The target was a DUF6898 domain-containing protein from Alphaproteobacteria.

Target sequence: MSDATGSDDGDWEAIIEFRRIGTALQVIAIDPETGREVSMVGDPRLSRHELGRLAAQKLRYVLTKHADQSNG

Starting minibinder sequence: SPVERAVRAAMRALVPIVRALERATERLVRRVPTPRTRRILRIVRYYKGKLTSGVPLTPKQVGRIARGLSNHAADVARIAAQ

In silico complex, binder last:
Amino acid sequence: MSDATGSDDGDWEAIIEFRRIGTALQVIAIDPETGREVSMVGDPRLSRHELGRLAAQKLRYVLTKHADQSNG
Amino acid sequence: SPVERAVRAAMRALVPIVRALERATERLVRRVPTPRTRRILRIVRYYKGKLTSGVPLTPKQVGRIARGLSNHAADVARIAAQ
Repeated sequence: MSDATGSDDGDWEAIIEFRRIGTALQVIAIDPETGREVSMVGDPRLSRHELGRLAAQKLRYVLTKHADQSNG
Repeated sequence: SPVERAVRAAMRALVPIVRALERATERLVRRVPTPRTRRILRIVRYYKGKLTSGVPLTPKQVGRIARGLSNHAADVARIAAQ
């Protein structure tokens, strides 16, 4: 799967949303192609950009891990 | 370059498609206001933004958008038929 462009990861983007749930901030990442999403509790010390990056990383991991487990 | 021209042509062709899908999805959300239909609308609006922002896209980005639009157009049609 190694690709000389490496751009599959670099070209992929998640949609990032923030939702207030009670006193907590929920950060949601959505894969635009499939509509799959994940959420995490937002660390209040991090910027929205940092929170978005972390949520997108979690989503990418989940998308990859599910594919591996399904094939395994 | 021929690749850059092809990418720009693809983006131009996708704009009316994403705008039509946005209108159809807005109608669907009014009729079927669920988390799923709202998520589809959010995704379609995200794609519209990418296609209309003026920021150049790579061939892979355009391909991802085309696939995503196709997937969600099918979903919108299926839900609308229910």

All structures and binding outcomes described here were predicted by computation, and none was measured.

## Round 1: Tyr46Met

Binder Tyr46, on helix 2, hydrogen-bonded to target Glu13 and lay against target Ile15 and Pro32. With methionine in its place, predicted affinity was far lower than that of the parent, here the starting design. The variant could not be placed reliably on the target. A flexible thioether may have been a poor substitute for a broad aromatic ring on this nonpolar patch.

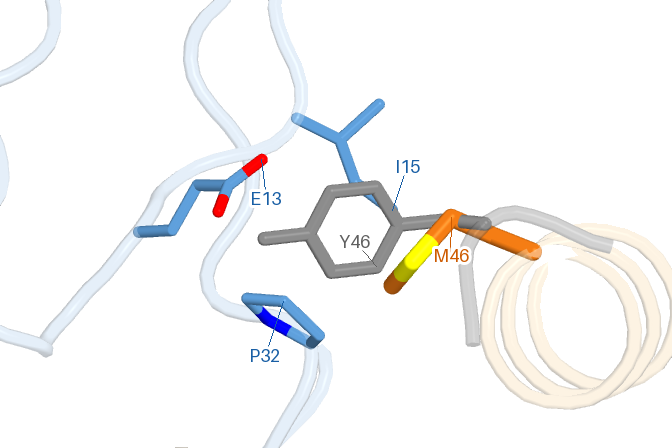
Tyr46Met beside target Glu13, Ile15 and Pro32, with the old side chain in gray, the new one in orange and target residues in blue. Each close-up shows one of several predicted models, with close polar atoms joined by dashes; the description keeps to bonds found in a majority of the models.

## Round 2: Lys50Glu

This swap reversed the charge of binder Lys50, which formed a salt bridge from helix 2 to target Glu13. The variant was predicted to bind far worse and was dropped. Glu50 sat close to the likewise negative Glu13, and the likely repulsion may explain losses farther away, including the contacts of binder Arg39 with target Ile30 and binder Ile43 with target Ile15.

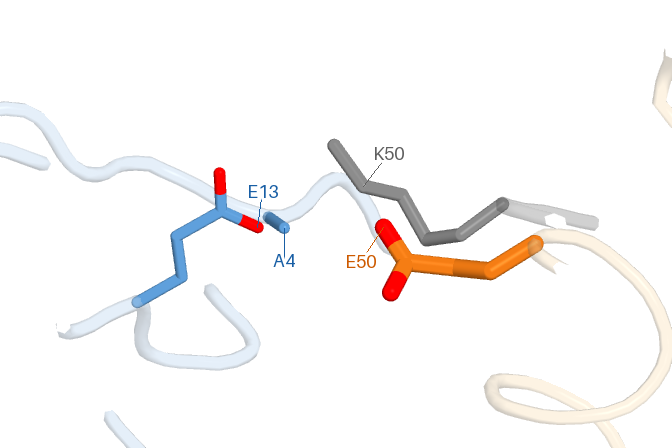
Lys50Glu with target Ala4 and Glu13.

## Round 3: Arg64Lys

On helix 3, binder Arg64 formed salt bridges with target Asp8 and Glu33, hydrogen-bonded to the Asp8 backbone and rested against target Trp12. The lysine variant underperformed the parent in silico. Lys64 only grazed target Asp9, Asp11, Trp12 and Glu33, and binder Lys60, Arg67 and Asn71 also lost contacts. Positive charge alone seemed insufficient, perhaps because arginine's flat guanidinium group can engage several partners at once.

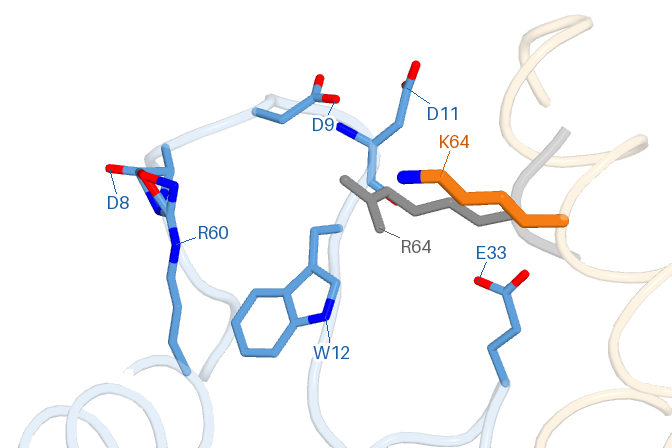
Arg64Lys among target Asp8, Asp9, Asp11, Trp12, Glu33 and Arg60.

## Round 4: Arg42Ile, Thr58Ser and Arg64Phe

Binder Arg42, on helix 2, touched target Ile15 and formed a salt bridge with target Glu17. The binder's loop residue Thr58 hydrogen-bonded to target Asp11, while its Arg64 engaged target Asp8, Trp12 and Glu33. Swapping all three gave much lower predicted affinity, and the parent was retained. No dependable binding arrangement emerged. Losing Arg64 plausibly contributed, given round 3, but the effects could not be separated.

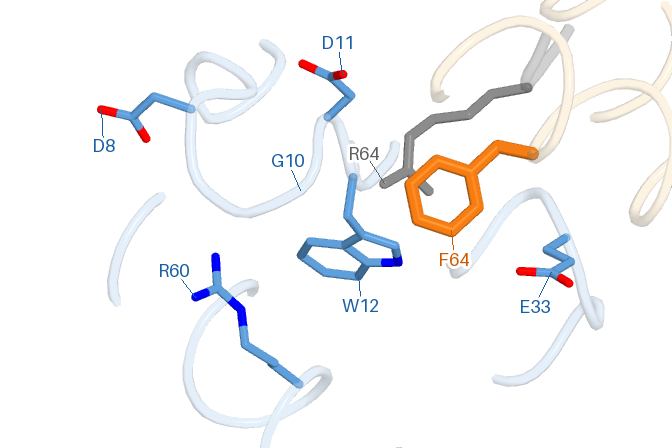
Arg64Phe with target Asp8, Gly10, Asp11, Trp12, Glu33 and Arg60.

## Round 5: Ile43Tyr

Binder Ile43, on helix 2, nestled against the hydrophobic patch of target Ile15, Ile30 and Pro32. The tyrosine variant underperformed by a wide margin in silico and was discarded. Its position on the target was uncertain, so a steric explanation remained an inference: the long, polar-tipped ring may not have fitted the space that isoleucine filled.

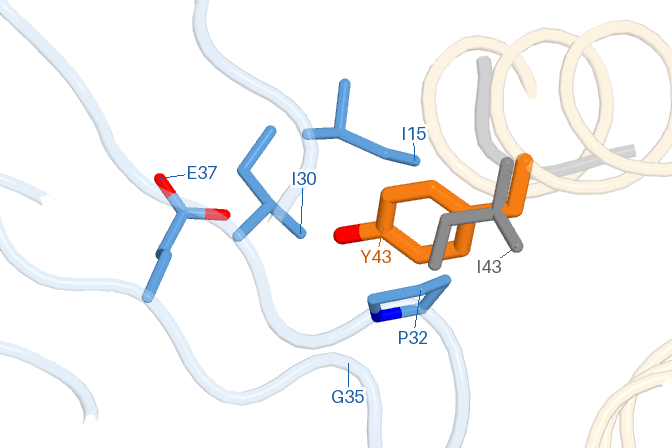
Ile43Tyr with target Ile15, Ile30, Pro32, Gly35 and Glu37.

## Round 6: Tyr46Trp and Leu57Ile

Binder Tyr46 contacted target Glu13, Ile15 and Pro32, whereas Leu57, in the binder loop between helices 2 and 3, had no consistent target contact. The double swap was predicted to bind better and became the parent.

In a shifted pose, Trp46 gave up the Glu13 hydrogen bond but kept Ile15 and Pro32 and reached target Trp12, as did binder Ile57, Lys50 and Gln61. Gln61 also gained a hydrogen bond to target Asp9, while Lys50 exchanged target Glu13 for Asp11 as its salt-bridge partner. Broader nonpolar packing may have outweighed the polar contacts lost, although neither swap was tested alone.

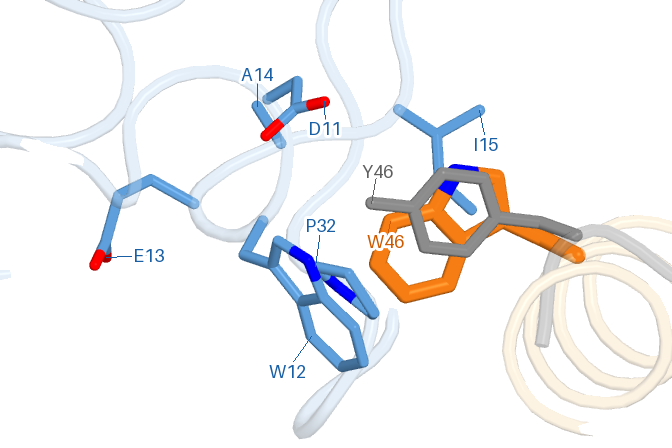
Tyr46Trp with target Asp11, Trp12, Glu13, Ala14, Ile15 and Pro32.

## Round 7: Arg64His and Arg67Leu

In the new parent, binder Arg64 paired with target Asp9 and Glu13 and held target Trp12 through packing and a backbone hydrogen bond. Binder Arg67, a turn along helix 3, paired with target Glu33. Predicted affinity was lower after these swaps, and neither was kept. His64 hydrogen-bonded to Glu33, which Leu67 scarcely reached. Removing positive charge opposite such an acidic surface was the likely cost.

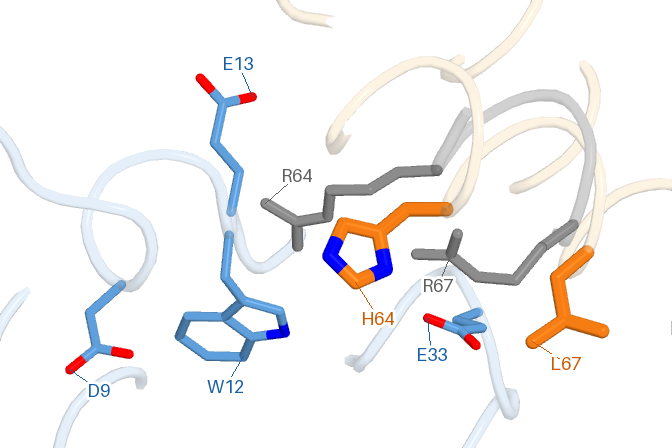
Arg64His and Arg67Leu with target Asp9, Trp12, Glu13 and Glu33.

## Round 8: Arg39Leu, Arg64Asn and Arg67Lys

Binder Arg39, on helix 2, lay against target Ile30, hydrogen-bonded to the target Gly35 backbone and formed a salt bridge with target Glu37. Binder Arg64 and Arg67 between them paired with target Asp9, Glu13 and Glu33. This combination underperformed in silico, leaving the parent unchanged.

As the pose moved, Leu39 still touched Ile30 and Gly35 but lost the polar interactions, Asn64 merely brushed target Asp11, and Lys67 preserved the bridge to Glu33. The missing salt bridges at positions 39 and 64 were plausible causes.

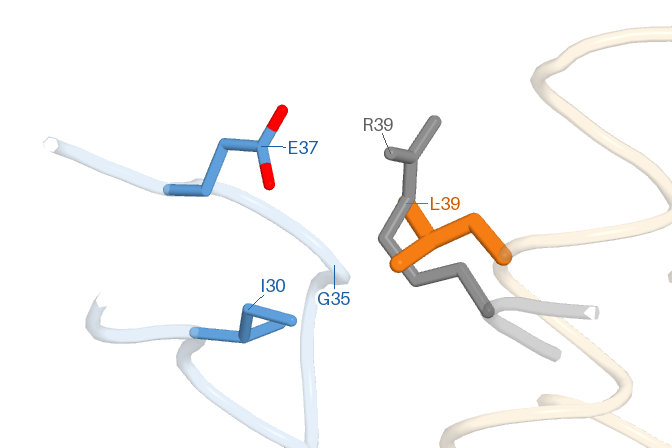
Arg39Leu with target Ile30, Gly35 and Glu37.

## Round 9: Ile43Val, Lys50Ile and Arg64Lys

Binder Ile43 covered target Ile15, Ile30 and Pro32. Binder Lys50 and Arg64 both leaned on target Trp12, with Lys50 bridging to target Asp11 and Arg64 to target Asp9 and Glu13. The triple variant was predicted to bind much worse and was set aside. The shorter Val43 no longer reached Ile30, Ile50 kept only Trp12, and Lys64 made just a glancing contact with target Glu33. Each swap removed an interaction, so all may have contributed.

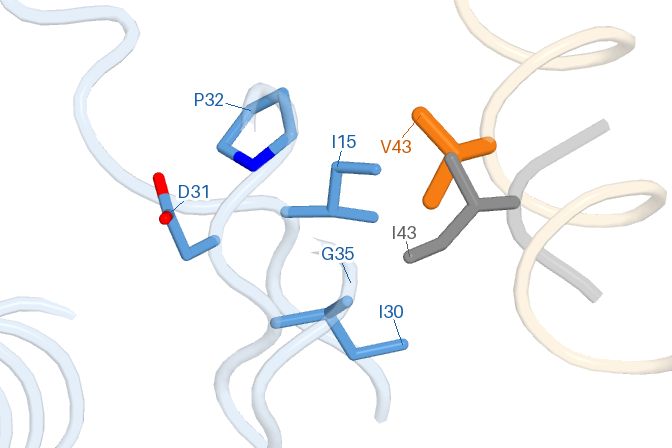
Ile43Val with target Ile15, Ile30, Asp31, Pro32 and Gly35.

## Round 10: Arg19Glu, Arg42Ile and Pro59Ala

Binder Arg42 touched target Ile30 and formed a salt bridge with target Glu17. Binder Arg19, on helix 1, and Pro59, at the start of helix 3, made no persistent target contact. Predicted affinity was higher, and all three swaps were carried forward.

Ile42 rested against Glu17, while Glu19 and Ala59 still lacked stable partners. The binder repositioned: its Trp46, Lys50 and Ile57 left target Trp12, Trp46 and Lys50 engaged target Glu13, and its Thr58 regained a hydrogen bond to target Asp11. A shorter side chain at position 42 may have allowed this seating, though this round alone could not assign credit.

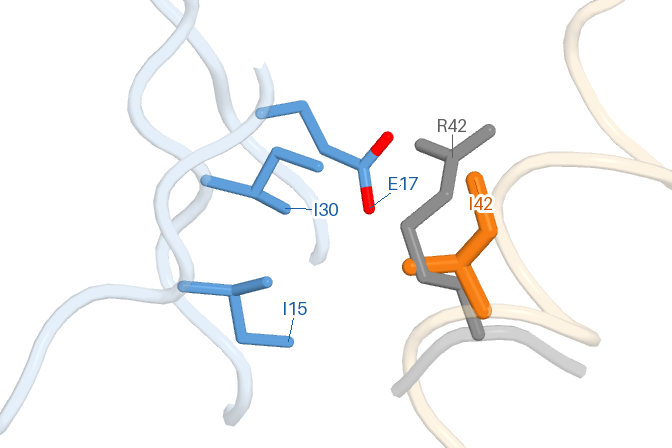
Arg42Ile with target Ile15, Glu17 and Ile30.

## Round 11: Ala20Arg, Arg36Glu and Ile42Arg

Binder Ile42 lay against target Glu17, while binder Ala20, on helix 1, and Arg36, on helix 2, had no regular target contact. The variant was predicted to bind worse and was not retained. Positions 20 and 36 stayed unengaged. Arg42 recovered the Glu17 salt bridge but approached the target's positively charged Arg19, and the binder moved back toward target Trp12, losing interactions with target Glu13 and Asp11. Either the repulsion or the movement could have offset the restored bridge.

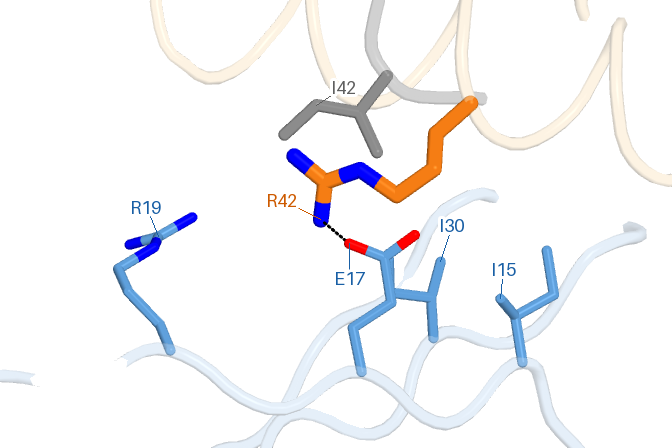
Ile42Arg with target Ile15, Glu17, Arg19 and Ile30.

## Round 12: Arg64Ile, Arg67Pro and Asn71Leu

These binder residues on helix 3 converged on target Glu33, the arginines through salt bridges and Asn71 through a hydrogen bond to its backbone. Arg64 also contacted target Gly10 and Trp12. The swaps left predicted affinity far lower, and the parent stood. Ile64 lay against Glu33, Leu71 hardly met it and Pro67 had no lasting contact. Stripping polar partners from the glutamate probably hurt, and proline may also have strained the helix.

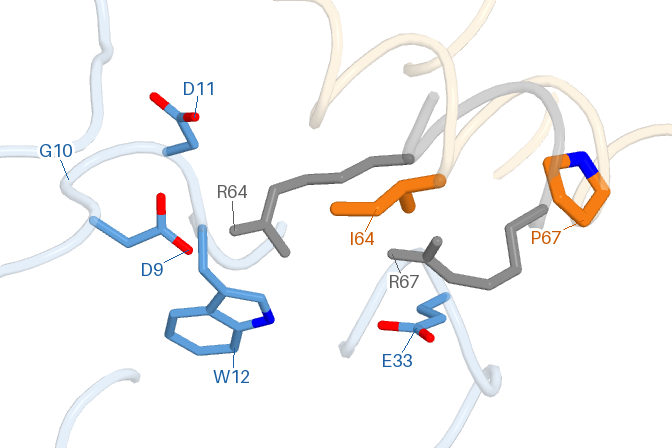
Arg64Ile and Arg67Pro with target Asp9, Gly10, Asp11, Trp12 and Glu33.

## Round 13: Ile43Thr

Binder Ile43, still seated on target Ile15, Ile30 and Pro32, was replaced by the smaller, more polar threonine. In silico, the variant greatly underperformed the parent. Thr43 retained Ile15 and Pro32 but lost Ile30, as valine had in round 9. Together with the tyrosine result, this suggested that the patch required a nonpolar side chain of closely matched size.

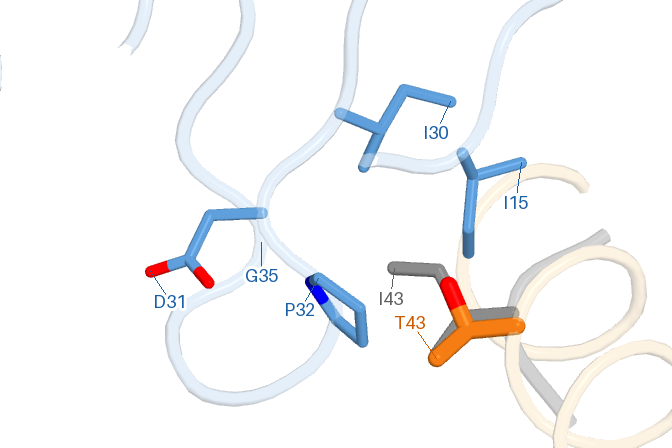
Ile43Thr with target Ile15, Ile30, Asp31, Pro32 and Gly35.

## Round 14: Ile42Arg

Binder Ile42, in contact with target Glu17, was returned to arginine with no accompanying swap. Predicted affinity was lower, so isoleucine stayed. The Glu17 salt bridge reappeared, but the binder again shifted toward target Trp12 at the expense of interactions with target Glu13 and Asp11. This isolated reversal supported a role for Arg42Ile in the gain of round 10, and implied that the overall seating mattered more than the local charge pair.

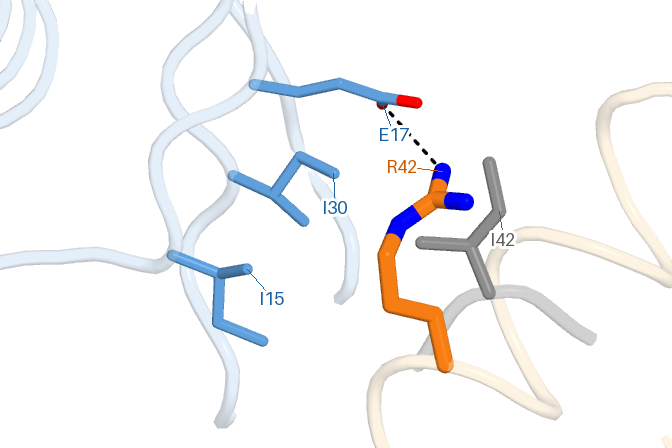
Ile42Arg with target Ile15, Glu17 and Ile30.

## Round 15: Tyr47His

Binder Tyr47, on helix 2, lay against target Pro32 and hydrogen-bonded to the target backbone at Pro32 and Glu33. The histidine variant outperformed the parent in silico and replaced it. His47 kept the Pro32 packing without those hydrogen bonds. Meanwhile, binder Gln61 gained a hydrogen bond to the backbone of target Asp11, and binder Arg64 moved its salt bridge from Glu33 to Asp11. The smaller ring may have let helix 3 engage Asp11 more fully, since the contacts of His47 itself did not explain the gain.

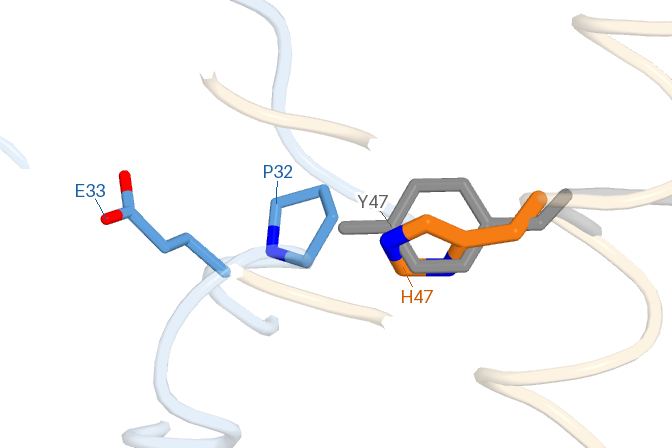
Tyr47His with target Pro32 and Glu33.

## Round 16: Ile42Arg, His47Tyr and Gly54Pro

Binder Ile42 and His47 touched target Glu17 and Pro32, respectively, and Gly54 in the binder loop had no stable target contact. The variant was predicted to bind far worse and was rejected. Arg42 and Tyr47 recovered their earlier polar interactions, and Pro54 remained unengaged. Contacts with target Glu13 and Asp11 again gave way to packing around target Trp12. Undoing two favorable swaps probably contributed, and proline may have added strain in the loop.

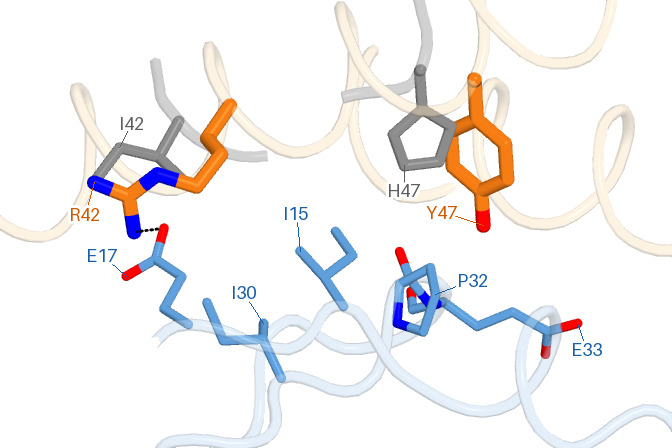
Ile42Arg and His47Tyr with target Ile15, Glu17, Ile30, Pro32 and Glu33.

## Round 17: Ile42Leu and Lys60His

Binder Ile42 rested on target Glu17, while binder Lys60, on helix 3, only skimmed target Asp11. Predicted affinity was essentially unchanged, and the parent was kept. Leu42 contacted target Ile15 as well as Glu17, and His60 was as peripheral as the lysine had been. Unless opposing effects cancelled, position 42 accepted either branched aliphatic residue and position 60 contributed little.

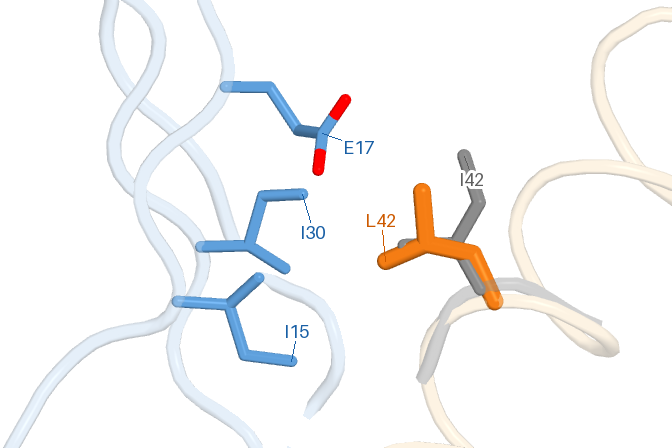
Ile42Leu with target Ile15, Glu17 and Ile30.

## Round 18: Gly54Pro and Val55Arg

Neither Gly54 nor Val55, neighbors in the binder loop, contacted the target consistently. With both swapped, predicted affinity was far lower than the parent's. No trustworthy model of the complex was obtained, so contacts could not explain the result. Glycine permits backbone angles that proline cannot adopt, and the swaps may have distorted the connection between the two binding helices.

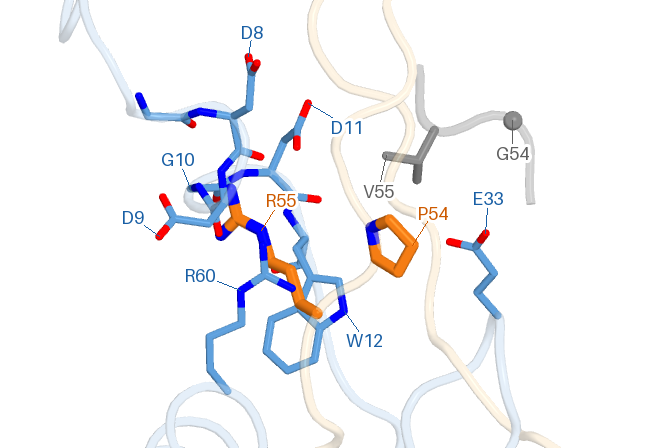
The Gly54Pro and Val55Arg variant laid onto the parent's pose, with target Ser7 through Trp12, Glu33 and Arg60.

## Final design and target preferences

The best design was that of round 15, which carried Arg19Glu, Arg42Ile, Tyr46Trp, Tyr47His, Leu57Ile and Pro59Ala. It was predicted to bind far better than the starting design, and its interface was modelled with confidence.

Final sequence: SPVERAVRAAMRALVPIVEALERATERLVRRVPTPRTRRILIIVRWHKGKLTSGVPITAKQVGRIARGLSNHAADVARIAAQ

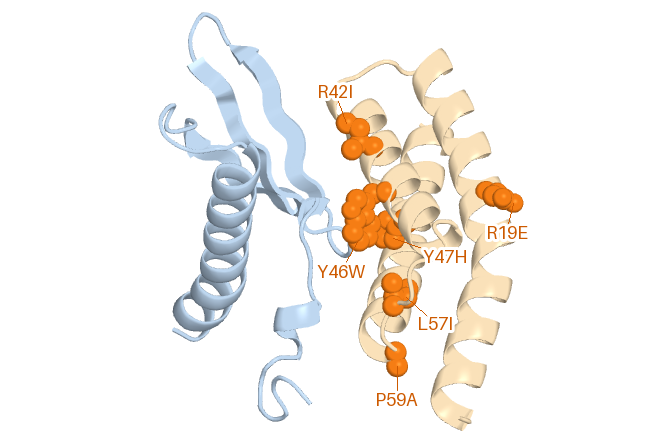
The final complex, with the target in pale blue, the binder in pale orange and side chains that differ from the start as orange spheres.

The predictions favored close packing of binder helix 2 over target Ile15, Ile30 and Pro32. This meant isoleucine at position 43, a large aromatic at 46 (tryptophan, introduced together with Ile57) and histidine rather than tyrosine at 47. At position 42, a branched aliphatic residue was preferred to arginine, even beside target Glu17.

Around that core, the predictions favored positive side chains facing the target's acids, with binder Arg39, Lys50, Arg64 and Arg67 pairing with target Glu37, Glu13, Asp11 and Glu33, respectively. Polar binder residues added hydrogen bonds, Thr58 and Gln61 to target Asp11, and Asn71 and His72 to the target backbone at Glu33 and Pro32. Single swaps argued against tyrosine or threonine at binder position 43, methionine at 46, negative charge at 50 and even lysine at 64. Combined swaps argued, less directly, against removing the charges at 39 and 67 or placing proline at 54 or 67.